# Mutating a minibinder against an HTH MarR-type domain protein

The target is an HTH MarR-type domain-containing protein from Actinomycetota.

Target sequence: MTEDELVAGWRDLLSRYHHTWCALDKALRDGHELGASEFEVLDHLAESPCDKPALRMQELGASVHLSQSALSRVVARMEAEGLVSRAMCATDRRGIYVELTEDGRKRHAEAIATHRSVLAAKLA

Starting binder sequence: QRDPFDEYIESAERNMGGRLRTARRLARRGNPERLRRFARDFRRYARRAEARLEEFLRESGVSPGGYERFAAAFRAIARRALRALDRLLRRLR

Here is the predicted structure of the unmutated complex.
Amino acid sequence: MTEDELVAGWRDLLSRYHHTWCALDKALRDGHELGASEFEVLDHLAESPCDKPALRMQELGASVHLSQSALSRVVARMEAEGLVSRAMCATDRRGIYVELTEDGRKRHAEAIATHRSVLAAKLA
Amino acid sequence: QRDPFDEYIESAERNMGGRLRTARRLARRGNPERLRRFARDFRRYARRAEARLEEFLRESGVSPGGYERFAAAFRAIARRALRALDRLLRRLR
């Protein structure tokens, strides 16, 4: 693969990512009052094991590909909306946990079909 | 270096304080069903946090007097927080 082909492939990937992300963000905001980052947080929390319904901020940041400072701002907005709650774990002092509230679980359930439909339209 | 049980209780108090701030915001938005759902999560958190403290105390082998002291301290902060939540919910009736 030539250097020019490598750069062109990279730019195509960036374009597809950007357009998909913008479509997700628009559809989720219009239909569910959620940003794309907020939905990713909900989606990963909903995948957590049923006996451990919370993720550490570090694990969550890695999963949604946000810096800890950016994630903290997203989580703070979601907490203010009652979609998630933060907790310090006394037995594990290394991290802050984020857990899904009943309303967060409800909002995720309502929005998941919209999210998956946009993915299918953009990536299929 | 603080006692780990005092740290646990302080952390739980901060977590309940944050939840009360959220509950107050939800109340101001005027959607009673969202506030009621959040209140259920709040009460669930308080119950889980108490159960985890009791487990922590048992595993640590504290004296019976120490056990009662820390459990009572937790119950005091939980009662204050839950009473504040109840007052907020009564204003919606």

Every structure and every effect on binding described here comes from computation, not experiment.

## Mutant 1

Is R19→Y + F38→N worth making in the binder?

Prediction: Probably not; binding is expected to fall. The mutations remove a positive charge from helix 1 and an aromatic ring from helix 2. Neither the start nor the mutant has a reliable placement on the target, so contacts cannot explain the drop.

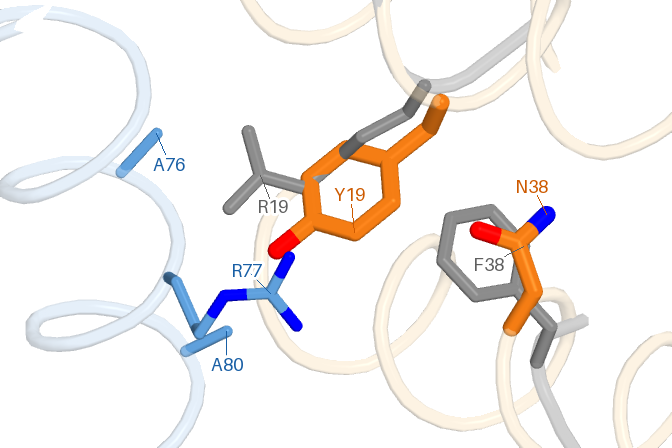
Overlay of R19→Y + F38→N near target A76, R77 and A80, with old side chains gray, new ones orange and target residues blue. Dashes in these pictures mark polar contacts in a single prediction; the text follows the consensus of the predictions, so the two can differ.

## Mutant 2

What does R40→M do to binding?

Prediction: It weakens binding. Methionine replaces a charged helix 2 side chain with a nonpolar one, but the binding mode is uncertain before and after, leaving the cause open.

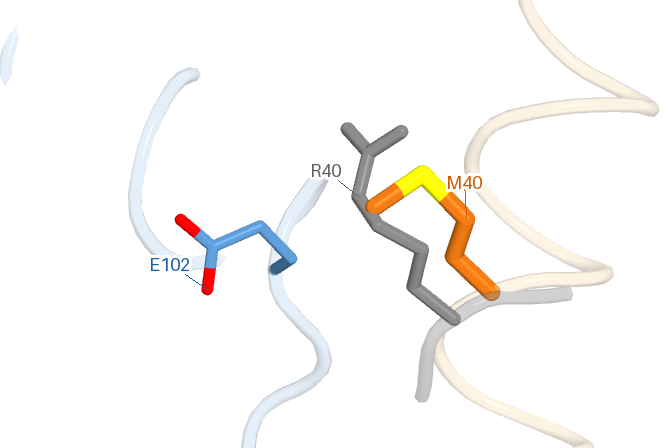
R40→M near target E102.

## Mutant 3

Say whether N15→L raises binding.

Prediction: It doesn't; it lowers it. This polar-to-hydrophobic swap in helix 1 again yields no dependable complex to interpret. The start remains the running best.

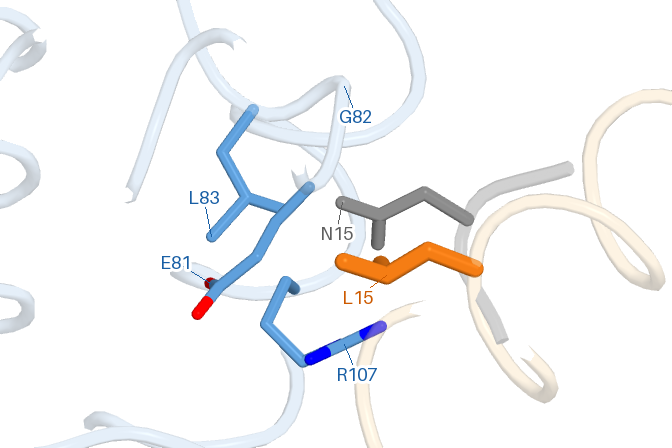
Overlay of N15→L near target E81, G82, L83 and R107.

## Mutant 4

What does S11→Q do to the binder's affinity for the target?

Prediction: Raises it greatly. The binder now has a well-defined position, with Q11 of helix 1 resting against the target's loop residue M88. Glutamine is longer than serine, and its reach may help anchor the helix. This mutant becomes the running best.

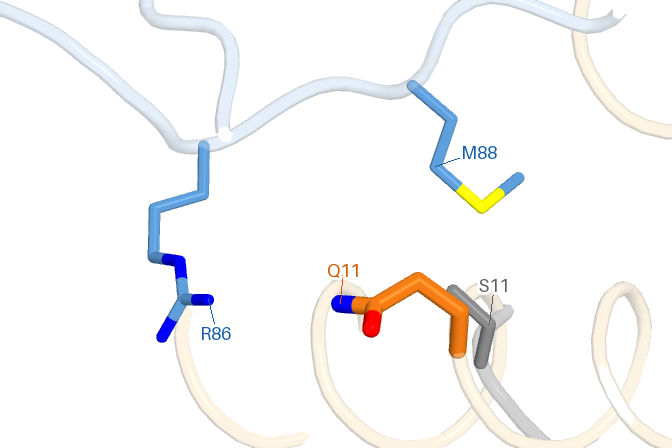
S11→Q with target R86 and M88.

## Mutant 5

Estimate whether D41→E improves, impairs or maintains binding.

Prediction: Likely impairs it severely. In the running best, D41 of helix 2 lies against target T101 and E102 and hydrogen-bonds to the E102 backbone, despite their like charges. Glutamate keeps the charge, yet the model can no longer place the binder reliably. The extra methylene probably spoils a tight hydrogen-bond geometry.

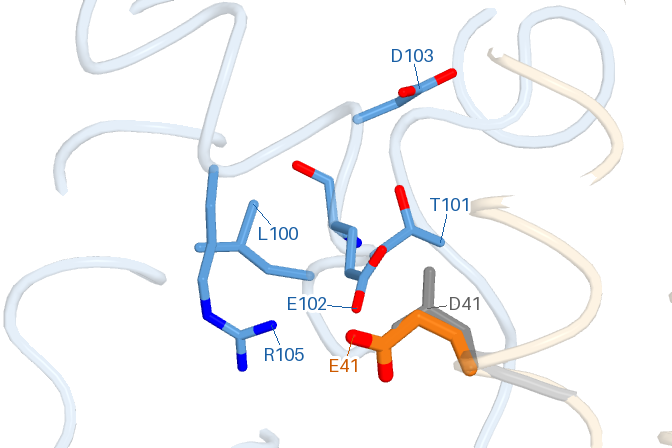
Overlay of D41→E with target T101, E102 and D103.

## Mutant 6

Is the R34→K mutant going to bind the target worse?

Prediction: Yes, much worse. R34 in helix 2 hydrogen-bonds to the backbone of target E81 and forms a salt bridge with D103, although the target's positive R107 is close. With lysine, the binding mode becomes uncertain. Charge alone seems insufficient: arginine's broad guanidinium group can serve two partners more easily than a single amine.

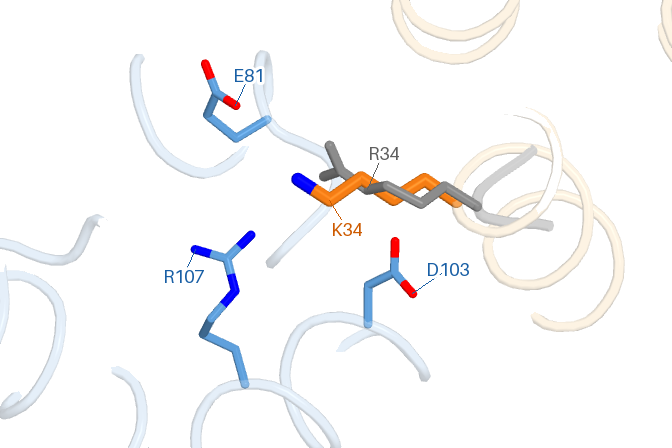
Overlay of R34→K with target E81, D103 and R107.

## Mutant 7

Would R34→P + D41→N be worthwhile?

Prediction: Probably not; a steep fall in binding is expected, with no well-defined complex. Proline cannot reproduce R34's bonds to target E81 and D103 and may distort helix 2. Asparagine keeps roughly D41's size beside target E102 but drops its charge. Their separate effects are unknown.

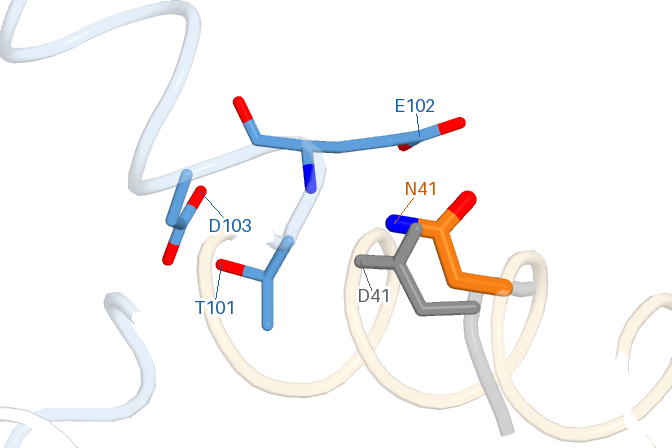
Overlay of D41→N with target T101, E102 and D103.

## Mutant 8

What does R19→E + R48→L do to binding?

Prediction: It weakens binding sharply. Both arginines, one on each helix, form salt bridges with E99 on a target strand. R19 also touches target S85 and hydrogen-bonds to the R86 backbone. The mutant has no dependable placement, plausibly because E99 loses both positive partners and faces a negative one.

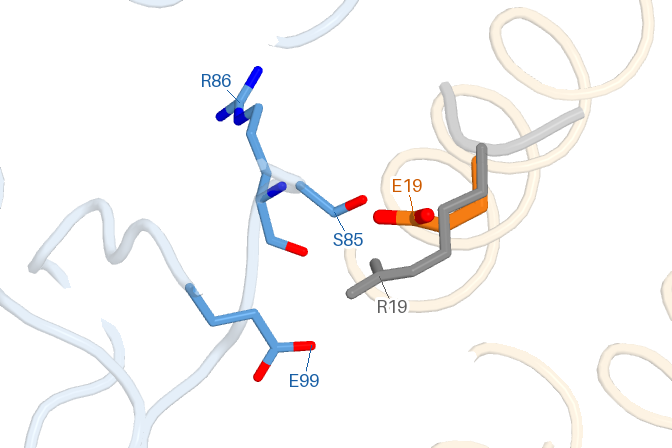
Overlay of R19→E with target S85, R86 and E99.

## Mutant 9

Say whether A12→R raises binding.

Prediction: It doesn't; it lowers it greatly. A12 in helix 1 sits against target M88, and with arginine the binder's position becomes unclear. A charged side chain may be a poor neighbor for this nonpolar methionine.

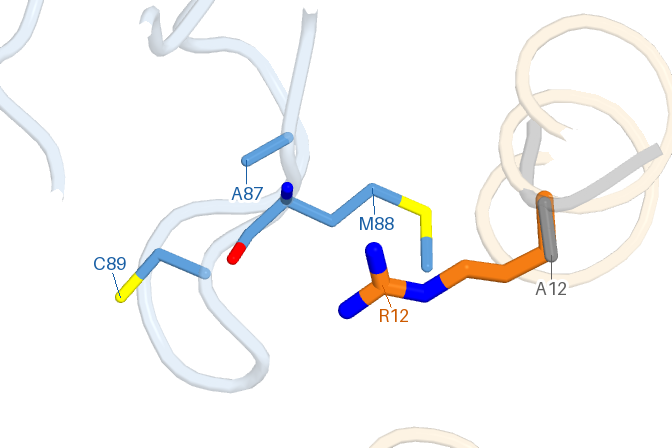
Overlay of A12→R with target A87, M88 and C89.

## Mutant 10

What does N15→I do to affinity?

Prediction: Nothing meaningful; affinity holds steady. N15 leans on target R86, whereas isoleucine contacts A87 and M88. Binder Q11 also gains contact with target I96, and binder Y45 hydrogen-bonds to the M88 backbone. The rearranged contacts bring no net benefit, so the running best keeps N15.

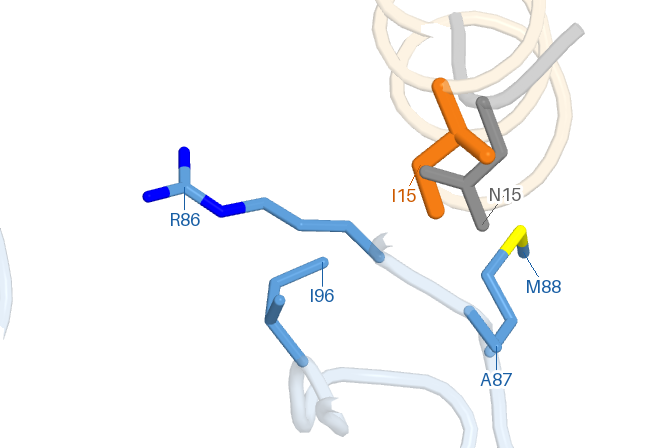
N15→I with target R86, A87, M88 and I96.

## Mutant 11

Estimate whether R25→S + R29→Y improves, impairs or maintains binding.

Prediction: Likely impairs it badly. On helix 1, R25 lies against target A80 and hydrogen-bonds to its backbone, while R29 forms a salt bridge with target E81. The mutant cannot be placed with confidence. Serine probably lacks the reach and tyrosine lacks the charge, though either could account for the loss.

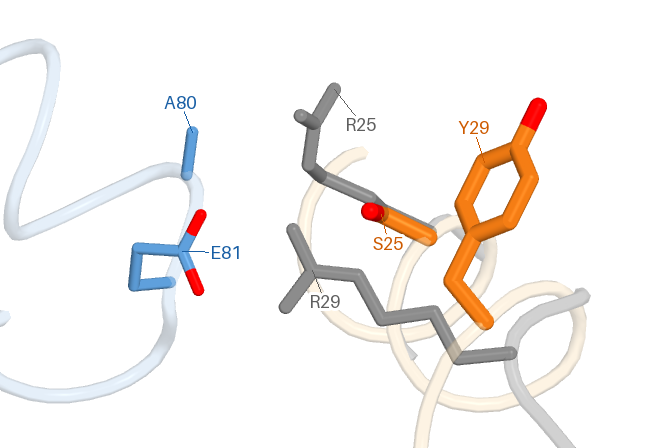
Overlay of R25→S + R29→Y with target A80 and E81.

## Mutant 12

Will the G18→R mutant bind worse?

Prediction: No, better. G18 has no consistent contact, while arginine extends from helix 1 to lie against target E79 and R86. The added surface, and perhaps a steadier helix without glycine, apparently outweigh the like charge of R86. They also seem to offset two lost contacts, binder N15 with target R86 and binder R19 with target S85. The running best now carries Q11 and R18.

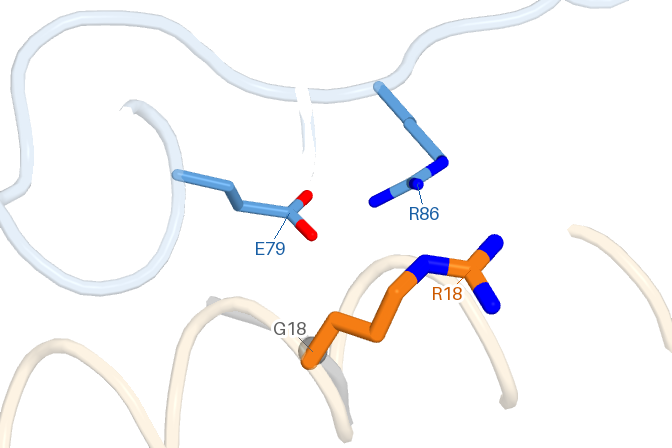
G18→R with target E79 and R86.

## Mutant 13

Is A12→Y + F56→Y worth making?

Prediction: Probably, yes; a gain in binding is expected. A12 only grazes target M88 in the running best, whereas Y12 packs against it, and aromatic rings generally pair well with methionine. Y56 on helix 2 keeps phenylalanine's contact with target R93, and binder Q11 gains a hydrogen bond to the target's G95 backbone. Neither mutation is tested alone, so both share the credit and both join the running best.

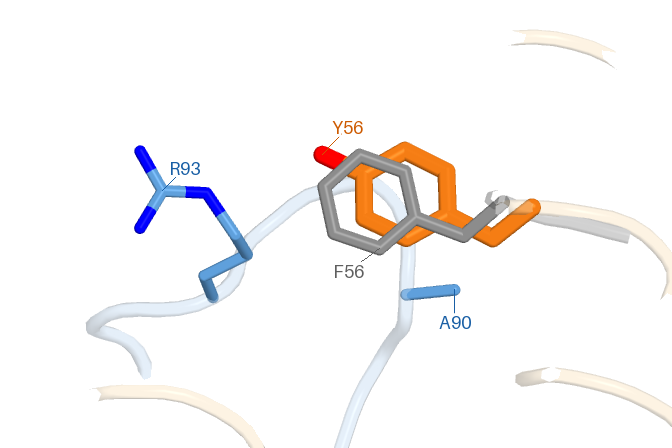
F56→Y with target A90 and R93.

## Mutant 14

What does Q11→K + T22→L do to binding?

Prediction: It weakens binding drastically, leaving no reliable complex. Q11 contacts target M88 and hydrogen-bonds to the G95 backbone, while T22, further along helix 1, hydrogen-bonds to the backbone of target E79. Lysine brings charge beside M88 and leucine has no hydroxyl to offer; either could be responsible.

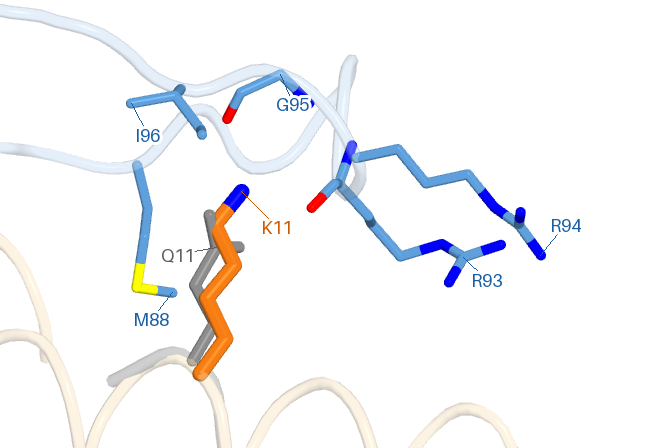
Overlay of Q11→K with target M88, R93, G95 and I96.

## Mutant 15

Say whether D41→Y raises binding.

Prediction: It doesn't; it lowers it steeply, and the binding mode becomes uncertain. Tyrosine removes the like charge next to target E102, but its ring probably cannot fit against T101 and preserve D41's bond to the E102 backbone. As with glutamate, a larger side chain fares poorly here.

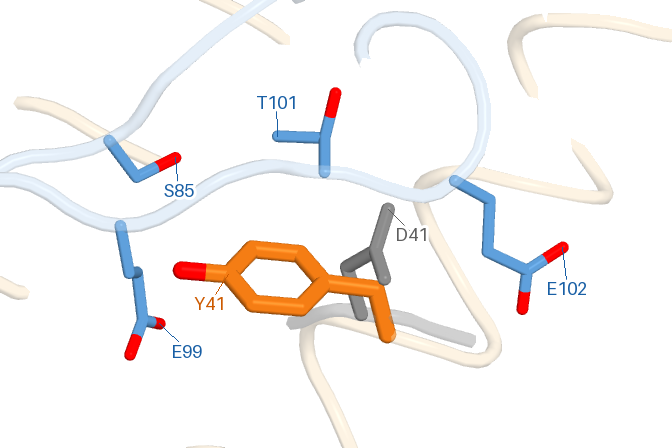
Overlay of D41→Y with target S85, E99, T101 and E102.

## Mutant 16

What does R29→F + R37→H do to affinity?

Prediction: Lowers it greatly. R29 pairs with target E81, while R37 on helix 2 lies along target E102 and K106 and forms a salt bridge with D103. The mutant has no clear placement. Phenylalanine is uncharged and histidine is short and mostly neutral, so both salt bridges are probably lost, with unknown shares in the drop.

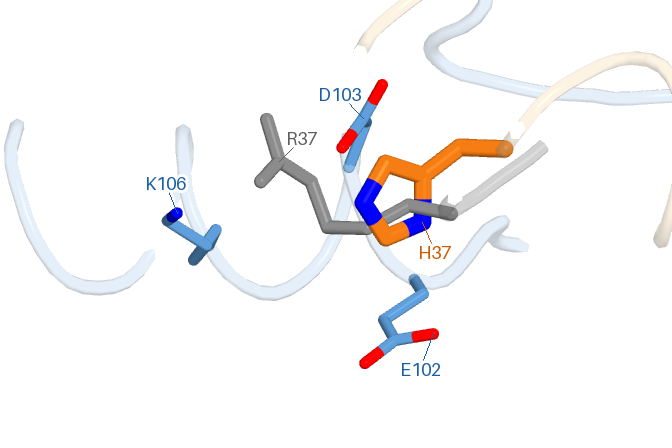
R37→H with target E102, D103 and K106.

## Mutant 17

Estimate whether R34→L improves, impairs or maintains binding.

Prediction: Likely impairs it severely, with no trustworthy complex. Leucine avoids repulsion from target R107 but can bond to neither the E81 backbone nor D103. Together with the lysine result, this suggests that the site needs arginine's particular reach and hydrogen bonding.

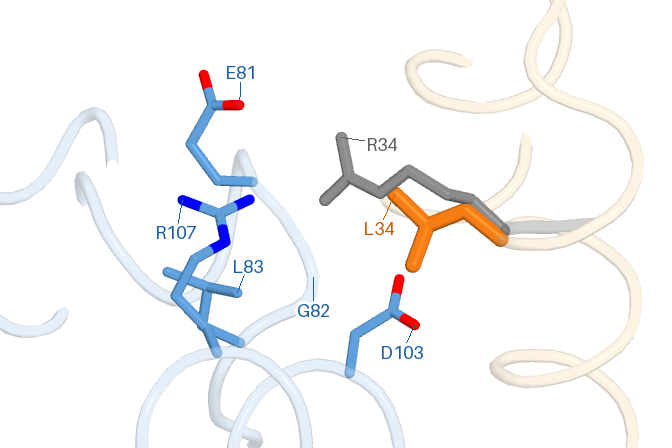
Overlay of R34→L with target E81, D103 and R107.

## Mutant 18

Is the D41→N + R52→F mutant going to bind worse?

Prediction: Yes, far worse, and its position is unresolved. Asparagine may accept the hydrogen bond from the target's E102 backbone less well than aspartate. Phenylalanine cannot replace the bond from R52, on helix 2, to the target's M88 backbone. D41→N appears only alongside other mutations, so its own cost stays unknown.

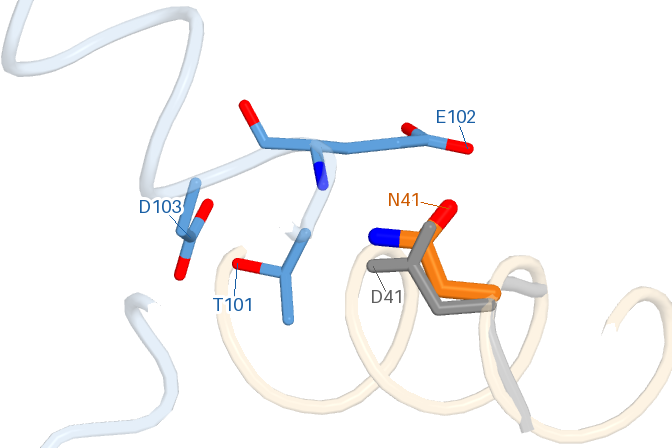
Overlay of D41→N with target T101, E102 and D103.

## Mutant 19

Would F38→V be worthwhile?

Prediction: Probably not; binding is expected to fall sharply. F38 on helix 2 rests on target G82 and T101, whereas valine makes no lasting contact, presumably because it is too short. Binder Y8 also loses touch with target A90. New contacts, binder R19 with target S85 and binder R52 with target A90, do not compensate.

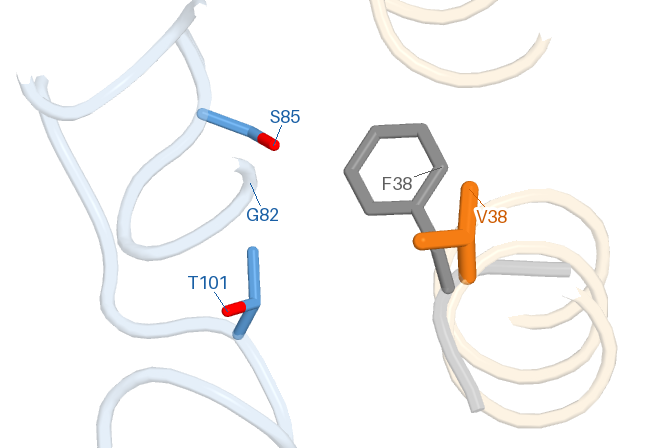
F38→V with target G82, S85 and T101.

## The best design

Mutant 13 is the best overall, carrying S11→Q + A12→Y + G18→R + F56→Y. It is predicted to bind far better than the start, through a confidently modelled interface.

Final binder sequence: QRDPFDEYIEQYERNMGRRLRTARRLARRGNPERLRRFARDFRRYARRAEARLEEYLRESGVSPGGYERFAAAFRAIARRALRALDRLLRRLR

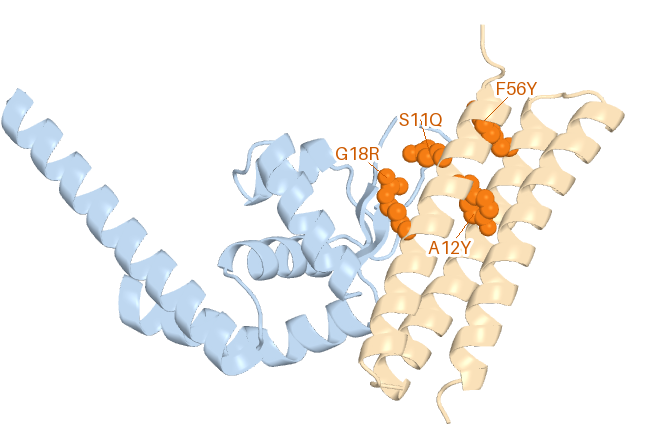
The final complex, with the target pale blue, the binder pale orange and side chains that differ from the start as orange spheres.

## What this target wants

Around target M88, the predictions favor uncharged side chains with enough reach: glutamine at binder position 11 and tyrosine at 12, the latter introduced together with Y56. Binder Y8 also covers M88, and Y8 and Y56 both contact target R93. Arginine is preferred to glycine at binder position 18, against target E79 and R86, while position 38 favors a large ring over target G82 and T101.

The target's acidic residues favor binder arginines: R19 at E99, R29 at E81, R34 and R37 at D103, and R40 and R44 at E102. Hydrogen bonds to the target backbone also appear important, notably from binder R34 and the short D41. Evidence for those from binder R19, T22 and R52 comes only from paired mutations.

The predictions argue against arginine at binder position 12, a small side chain at 38, a larger one at 41 and the removal of salt-bridging arginines. Even the charge-preserving swaps R34→K and D41→E carry a large predicted cost.